The binder covers one face of a helix on its target, along with a neighbouring strand and nearby loops. The target is a RelE/ParE family toxin of a type II toxin-antitoxin system from Hyphomicrobiales, possibly just one domain of it, and the binder is a nanobody. All structures and outcomes here are model predictions, untested by experiment.

Target sequence: MPTRVEWHPGAFADLEELDPTVRQRVTDAVGRLRFLDDPKQRLLPYVETLKGYWKLRVGDYRVVCQLKRDAQGQLIVVINVVHRGEAYRSRSVRTIQRRSED

Starting nanobody: QVQLQESGGGLVQAGGSLRLSCAASGSTFRINYVGWYRQAPGKQRELVAVILRSWIKYADSVKGRFTISRDNAKNTVYLQMDSLRPEDTAVYYCNAEFISFLGTPYWGQGTQVTVSS

Predicted structure:
């Protein structure tokens, strides 16, 4: 079975607020993760206050993810889509942490 | 409602060719990806090939023999299968995700491919 990808409703809303061209690039990049042998080929870990989260770089944007494993296998949960450098701001960190608890 | 329909399966001798089609009917929704999977009796379903816009991936076992392609005008994805082998015998399924329904995969009913020696 391929890697599953789920989108937090807030992350889907983040995606819909992007310019159409950027939205397509983000959607394509996330879609590819499902079919990589190892999603860590494209995902990089965050550190410090976002330790435990992963990022996918798409131009000037970052897709913030969690990597989970359950009975059906590997699951990637898309938590947030944010402009580069914004993820570590206090409100972004709080948003990411709260969405991950949903 | 969107439905996926596979076609083109059948019985073929080893070394032969088949072309599978996956058509998305009743919809103009943009496709994020379309993949082909197969499942042989007693085995787990496995990825064969997938296409997103400009990105394509094949399973190692089919590289050089199978070609995935897309016809956006017909909203159809093809799997050209050449140099078929008995171990390619399986039910082949198409799987798609639509841009409007991210995170929700759609599956076809499957088409049988049988390769005789």
């Amino acid at each position: 079975m391929p890697t599953r990808v789920e989108w937090h409703p807030g992350a889907f809303a983040d995606l819909e607020e992007l310019d159409p061209t950027v939205r397509q690039r983000v959607t394509d990049a996330v879609g590819r993760l499902r079919f990589l042998d190892d999603p860590k080929q494209r995902l990089l870990p965050y550190v410090e206050t976002l330790k435990g989260y992963w990022k996918l770089r798409v131009g000037d944007y970052r897709v913030v993810c969690q990597l989970k494993r359950d009975a059906q296998g590997q699951l990637i949960v898309v938590i947030n889509v944010v402009h580069r450098g914004e993820a570590y701001r206090s409100r972004s960190v709080r948003t990411i942490q709260r969405r991950s608890e949903d | 409602q969107v439905q996926l329909q596979e076609s083109g399966g059948g019985l073929v001798q080893a070394g032969g060719s088949l072309r599978l089609s996956c058509a998305a009917s009743g919809s103009t929704f943009r496709i994020n990806y379309v993949g082909w999977y197969r499942q042989a009796p007693g085995k787990q379903r496995e990825l064969v090939a997938v296409i997103l816009r400009s990105w394509i991936k094949y399973a190692d076992s089919v590289k050089g023999r199978f070609t995935i392609s897309r016809d956006n005008a017909k909203n159809t994805v093809y799997l050209q299968m050449d140099s078929l082998r008995p171990e390619d015998t399986a039910v082949y399924y198409c799987n798609a995700e639509f841009i409007s329904f991210l995170g929700t995969p759609y599956w076809g009913q499957g088409t049988q491919v049988t390769v005789s020696s």

Numbering runs sequentially along each chain, following no antibody scheme. Every substitution is made in the binder, and each mutant is compared with the parent, the best design so far.

In CDR1, Tyr33 hydrogen-bonds to target Arg34 and rests against it and Phe35. In CDR2, Leu52 lies on the target helix at Asp28, Gly31, Arg32 and Phe35. What follows from changing tyrosine 33 to arginine and leucine 52 to methionine?

Result: The mutant ranks far worse, and the model cannot place it confidently. Arginine may be repelled by the target's Arg34, or flexible methionine may fit the helix poorly.

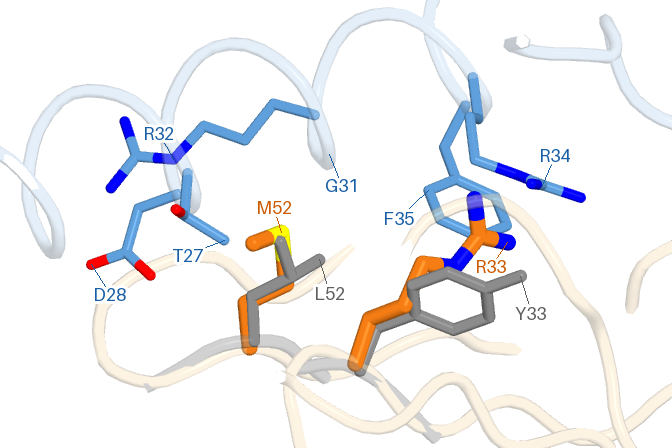
Overlay of tyrosine 33 to arginine and leucine 52 to methionine near target Gly31, Arg34 and Phe35, with old side chains gray, new ones orange and the target blue. Dashes in these pictures mark polar contacts in a single prediction; some don't hold up in repeat predictions, and the text doesn't count them.

Arg53 in CDR2 touches target Gln24 and Asp28, forming a salt bridge with the latter. How does arginine 53 to asparagine fare?

Result: The ranking hardly moves, and the parent stays. Asparagine hydrogen-bonds to the same aspartate, which apparently accepts a neutral partner.

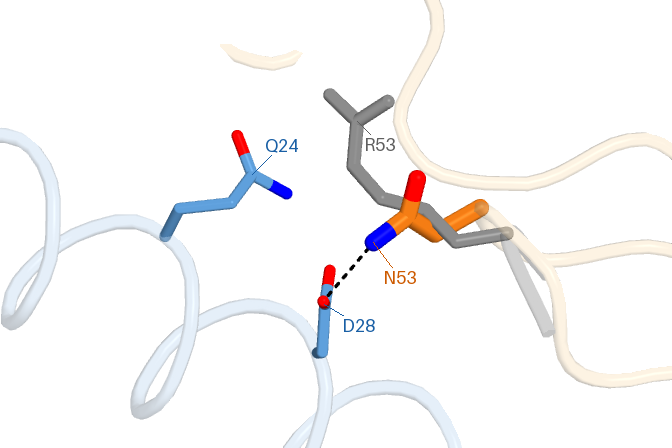
Arginine 53 to asparagine, beside target Gln24 and Asp28.

Trp55 in CDR2 covers target Arg32 and Phe35, while Gly103 in CDR3 grazes target Val5 and Trp7. What do tryptophan 55 to glutamate and glycine 103 to phenylalanine do?

Result: By the model, this mutant is less likely to bind. Its placement is uncertain. Losing the broad indole ring could be responsible, as could crowding where glycine had no side chain.

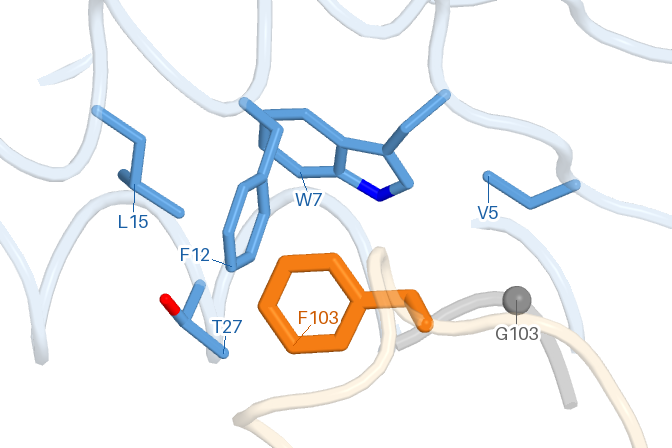
Glycine 103 to phenylalanine, near target Val5, Trp7 and Phe12.

Leu52 sits on the target helix, and Ile99 in CDR3 brushes target Gln24 and Thr27. What about leucine 52 to isoleucine with isoleucine 99 to leucine?

Result: The pair ranks better and becomes the parent. Ile52 keeps the same partners, and Leu99 only skims target Thr27. A subtle improvement in shape is plausible, but the contacts do not explain the gain.

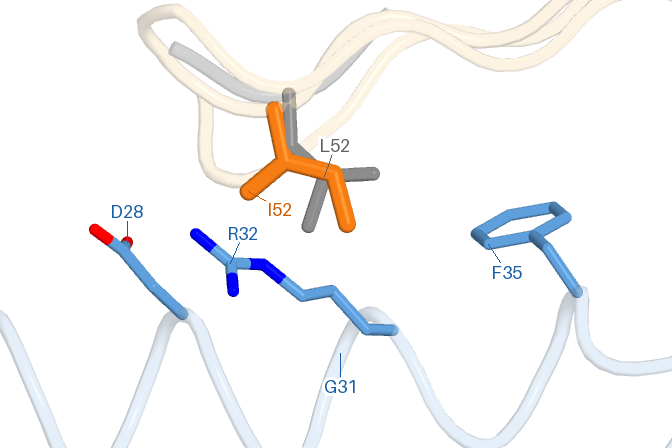
Leucine 52 to isoleucine, against target Asp28, Gly31, Arg32 and Phe35.

In CDR3, Glu97 forms a salt bridge with target Arg34, and Leu102 leans on target Trp7 and Phe12. Where do glutamate 97 to leucine and leucine 102 to phenylalanine lead?

Result: They rank far worse, with no dependable binding arrangement. The ring may be awkward at 102, or leucine at 97; this mutant cannot separate the two.

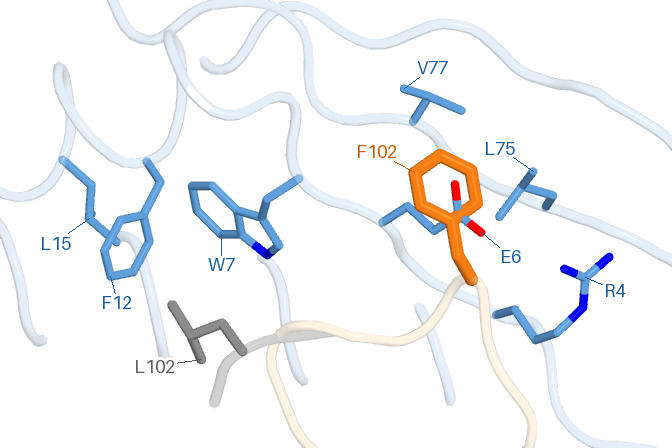
Overlay of leucine 102 to phenylalanine, near target Glu6, Trp7 and Phe12.

Tyr33 contacts target Arg34 and Phe35, and Leu102 contacts target Trp7 and Phe12. How do tyrosine 33 to valine and leucine 102 to lysine compare?

Result: The model finds this mutant more likely to bind, so both are kept. Val33 retains the contact with target Phe35, and Lys102 lies along target Glu6, where a positive charge should be welcome. Elsewhere, binder Arg30 gains a salt bridge to target Glu16, framework Tyr37 reaches target Met1, and binder Leu99 meets target Phe12. The interface seems to resettle, through either substitution or both.

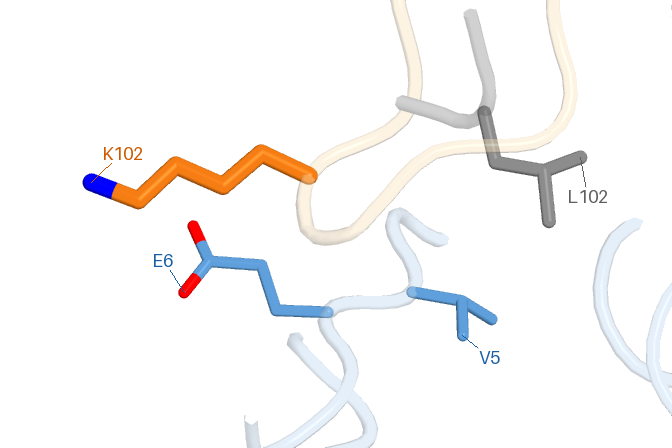
Overlay of leucine 102 to lysine, beside target Val5 and Glu6.

Phe101 in CDR3 shares a backbone hydrogen bond with target Trp7 and presses on target Pro9 and Phe12. What is the effect of phenylalanine 101 to proline?

Result: It ranks better and is carried forward. Proline keeps the backbone bond and the Phe12 contact, and binder Asn32 now touches target Thr27. Proline restricts the backbone, so it probably steadies the loop against the target strand.

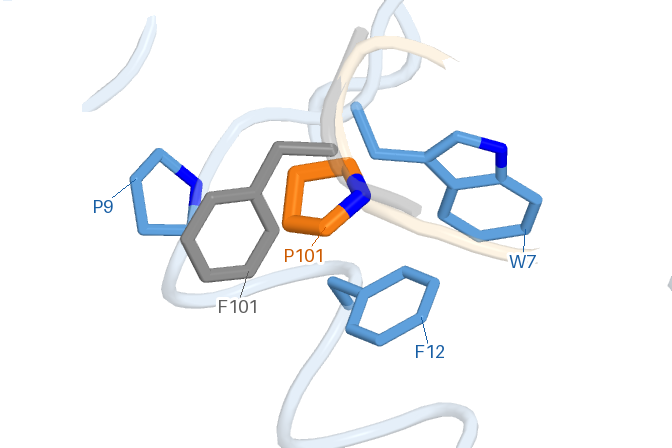
Phenylalanine 101 to proline, with target Trp7, Pro9 and Phe12.

Arg30 in CDR1 pairs with target Glu16, and Leu99 nestles against target Phe12 and Thr27. What comes of arginine 30 to isoleucine and leucine 99 to valine?

Result: This mutant ranks worse and is dropped. Ile30 finds no lasting partner, and binder Asn32 stops packing against target Thr27, though Val99 keeps both neighbours. The lost salt bridge or valine's shorter reach may be the cost.

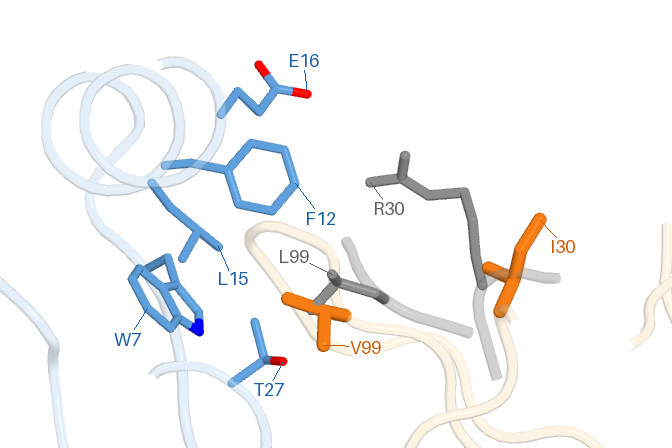
Arginine 30 to isoleucine and leucine 99 to valine, near target Phe12, Glu16 and Thr27.

Val33 rests on target Phe35, and Ser100 in CDR3 lightly touches target Trp7 and Phe12. How does the model judge valine 33 to asparagine with serine 100 to threonine?

Result: It finds the mutant far less likely to bind. Asn33 only grazes target Gly31, Arg34 and Phe35, while Thr100 touches what serine did. Other binder residues gain contacts with target Arg34 and Phe35, but contacts with Met1, Glu16 and Thr27 are lost. A polar amide may suit the phenyl ring poorly, although threonine could share the blame.

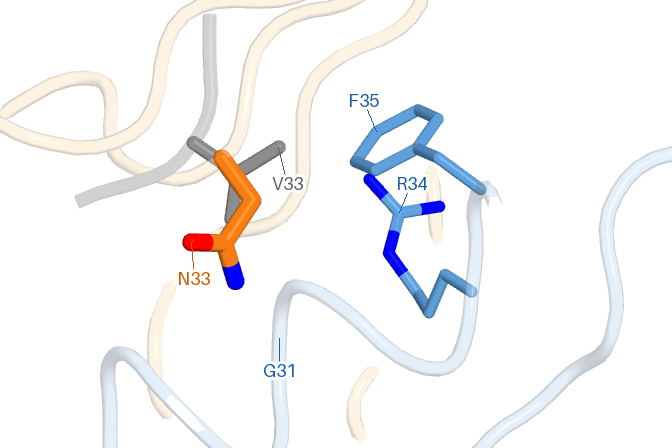
Valine 33 to asparagine, near target Gly31, Arg34 and Phe35.

Lys57 in CDR2 lies on target Phe35, hydrogen-bonds to its backbone and forms a salt bridge with target Asp37. Pro101 meets target Trp7 and Phe12. What happens with lysine 57 to tyrosine and proline 101 to tyrosine?

Result: The ranking is far worse, and the model settles on no reliable complex. Tyrosine cannot replace lysine's charge, and it lacks proline's rigidity. Since the similar phenylalanine was workable at 101, position 57 is the stronger suspect.

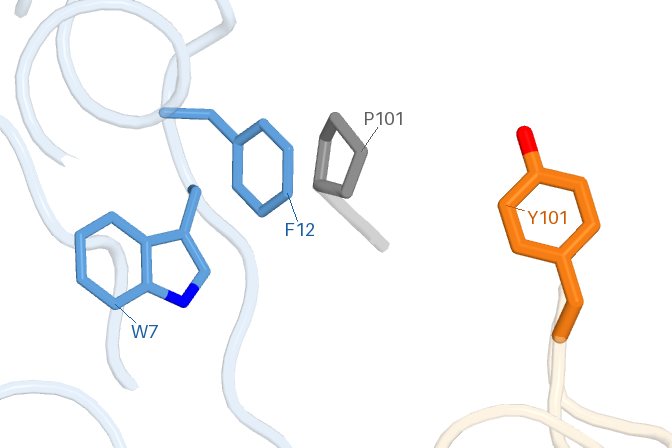
Overlay of proline 101 to tyrosine, beside target Trp7 and Phe12.

Val34 in CDR1 has no steady target contact, Arg53 and Glu97 form salt bridges with target Asp28 and Arg34 respectively, and Ser100 skims target Trp7 and Phe12. What do valine 34 to methionine, arginine 53 to serine, glutamate 97 to valine and serine 100 to aspartate do together?

Result: They rank better, giving a new parent. Ser53 hydrogen-bonds to target Asp28, Val97 just reaches target Arg34, and Met34 and Asp100 add no contacts. Binder Lys102 gains a salt bridge to target Glu6, while binder Asn32 loses its packing on Thr27. No substitution can be credited alone, but both old salt bridges appear dispensable.

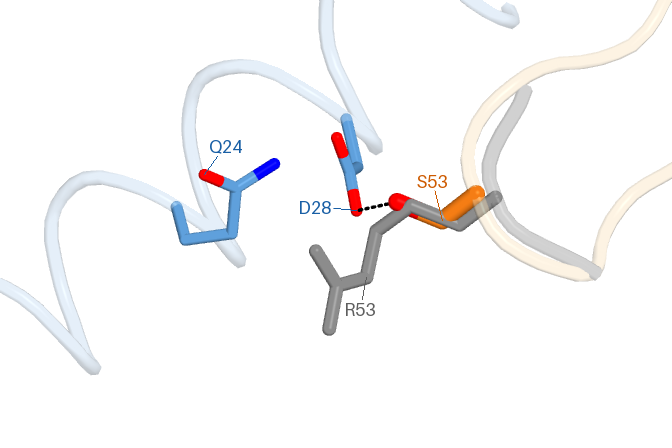
Arginine 53 to serine, beside target Gln24 and Asp28.

Ser54 in CDR2 makes no consistent contact with the target. What does serine 54 to glycine change?

Result: The mutant ranks level with the parent, which is retained. Glycine finds no partner either, so the interface probably has little use for this side chain.

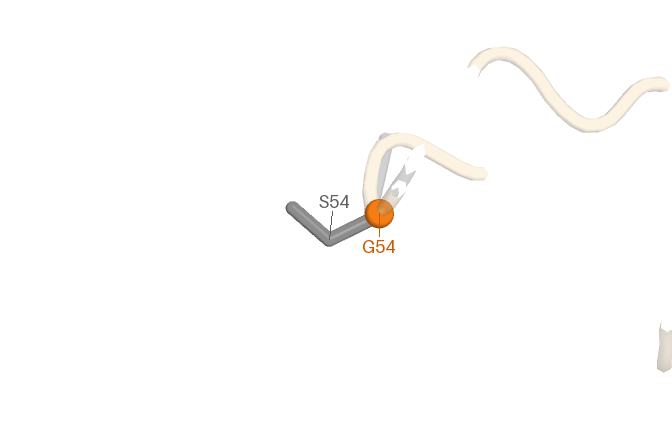
Serine 54 to glycine, with no target residue close enough to draw.

Ile52 lies over target Asp28, Gly31, Arg32 and Phe35. How does isoleucine 52 to tyrosine perform?

Result: This substitution alone ranks far worse and leaves the binder's position uncertain. Target Gly31, lacking a side chain, probably forms a shallow hollow that suits leucine or isoleucine but cannot hold a large ring.

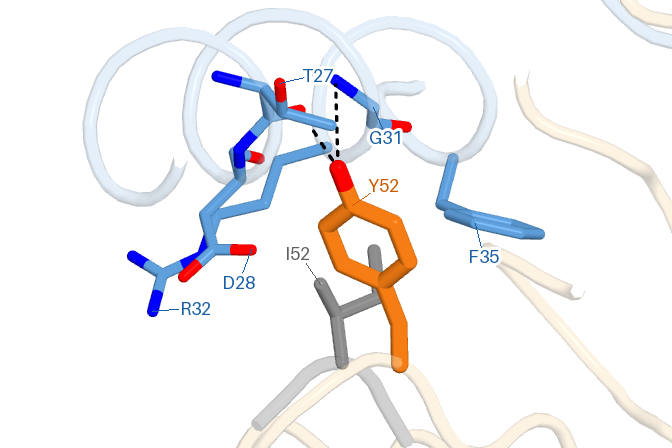
Isoleucine 52 to tyrosine, near target Asp28, Gly31, Arg32 and Phe35.

Ser53 hydrogen-bonds to target Asp28, and Leu99 touches target Phe12 and Thr27. What follows from serine 53 to arginine and leucine 99 to isoleucine?

Result: There is no real difference in rank, so the parent stands. Arg53 regains its salt bridge and its contact with target Gln24, while Ile99 keeps only target Phe12. Small effects may cancel, or both sites may simply be tolerant.

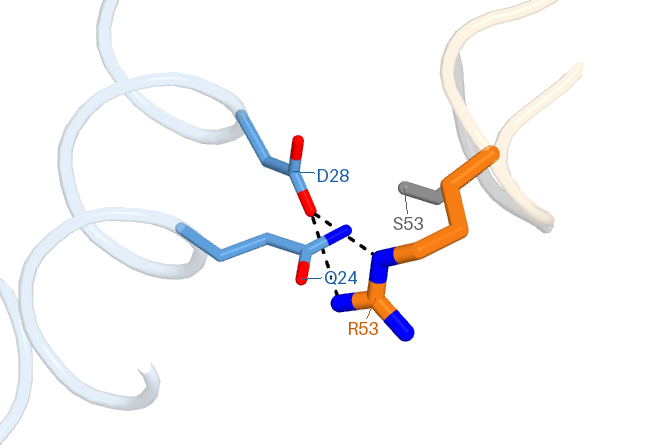
Serine 53 to arginine, beside target Gln24 and Asp28.

Ile52 and Trp55 both contact target Arg32 and Phe35. What about isoleucine 52 to arginine with tryptophan 55 to lysine?

Result: Predicted binding becomes far less likely, with no trustworthy placement. The mutant trades hydrophobic cover for positive charges beside the target's Arg32, so poorer packing and repulsion may both contribute.

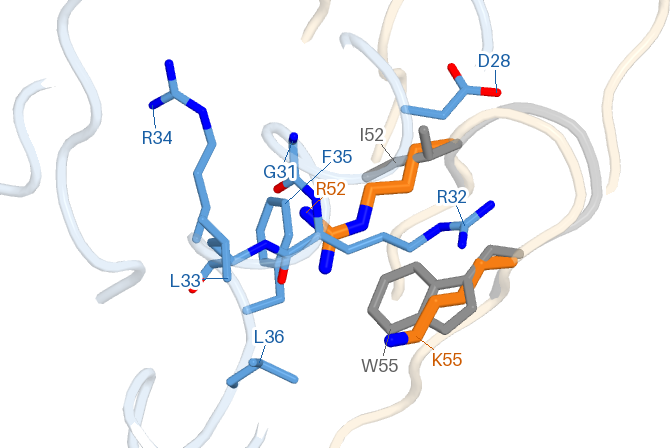
Overlay of isoleucine 52 to arginine and tryptophan 55 to lysine, near target Asp28, Arg32 and Phe35.

Asn32 in CDR1 hydrogen-bonds to the backbone of target Thr27, and Phe98 in CDR3 has no steady target partner. How do asparagine 32 to glutamine and phenylalanine 98 to leucine fare?

Result: The mutant ranks better and replaces the parent. Gln32 makes the same hydrogen bond, and Leu98 stays off the interface, so the contacts leave the improvement unexplained.

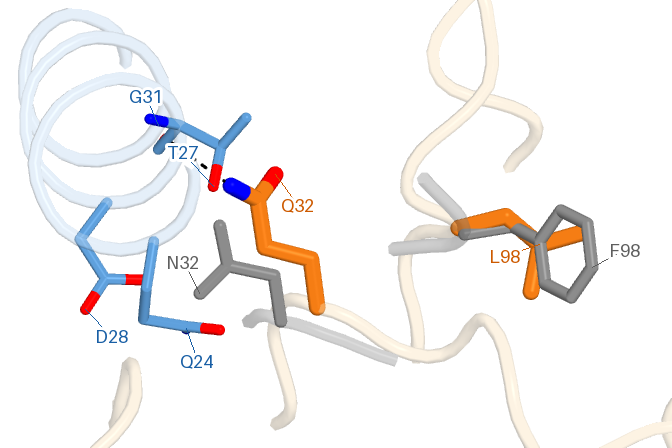
Asparagine 32 to glutamine and phenylalanine 98 to leucine, with target Gln24, Thr27, Asp28 and Gly31.

That mutant is the best overall, ranking far better than the starting nanobody, with a confidently predicted interface.

Final nanobody: QVQLQESGGGLVQAGGSLRLSCAASGSTFRIQVMGWYRQAPGKQRELVAVIISSWIKYADSVKGRFTISRDNAKNTVYLQMDSLRPEDTAVYYCNAVLLDPKGTPYWGQGTQVTVSS

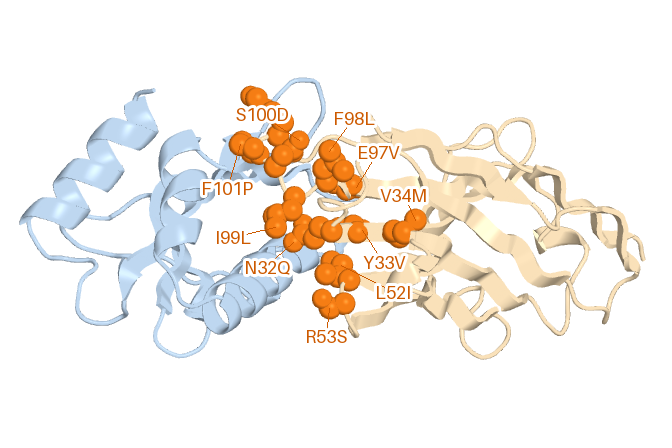
The final complex, with the target pale blue, the binder pale orange and side chains that differ from the start as orange spheres.

The predictions favor hydrophobic cover around the target's Phe35, supplied by binder Val33, Val50, Ile52 and Trp55, with isoleucine or leucine at 52 fitting over target Gly31. Polar partners complete this side: binder Lys57 for target Asp37, an amide at 32 for the backbone of target Thr27, and a hydrogen-bond donor at 53, charged or neutral, for target Asp28. In CDR3, the model favors leucine or isoleucine at 99 against target Phe12, proline at 101 with its backbone bonded to target Trp7, and lysine at 102 beside target Glu6. Framework Tyr37 covers the target's N-terminus.

The clearest thing to avoid is a large ring at binder position 52. The predictions also disfavor methionine or arginine there, arginine or asparagine at 33, charge at 55, loss of Lys57, and phenylalanine at 102 or 103, although each of these was tried only alongside another substitution.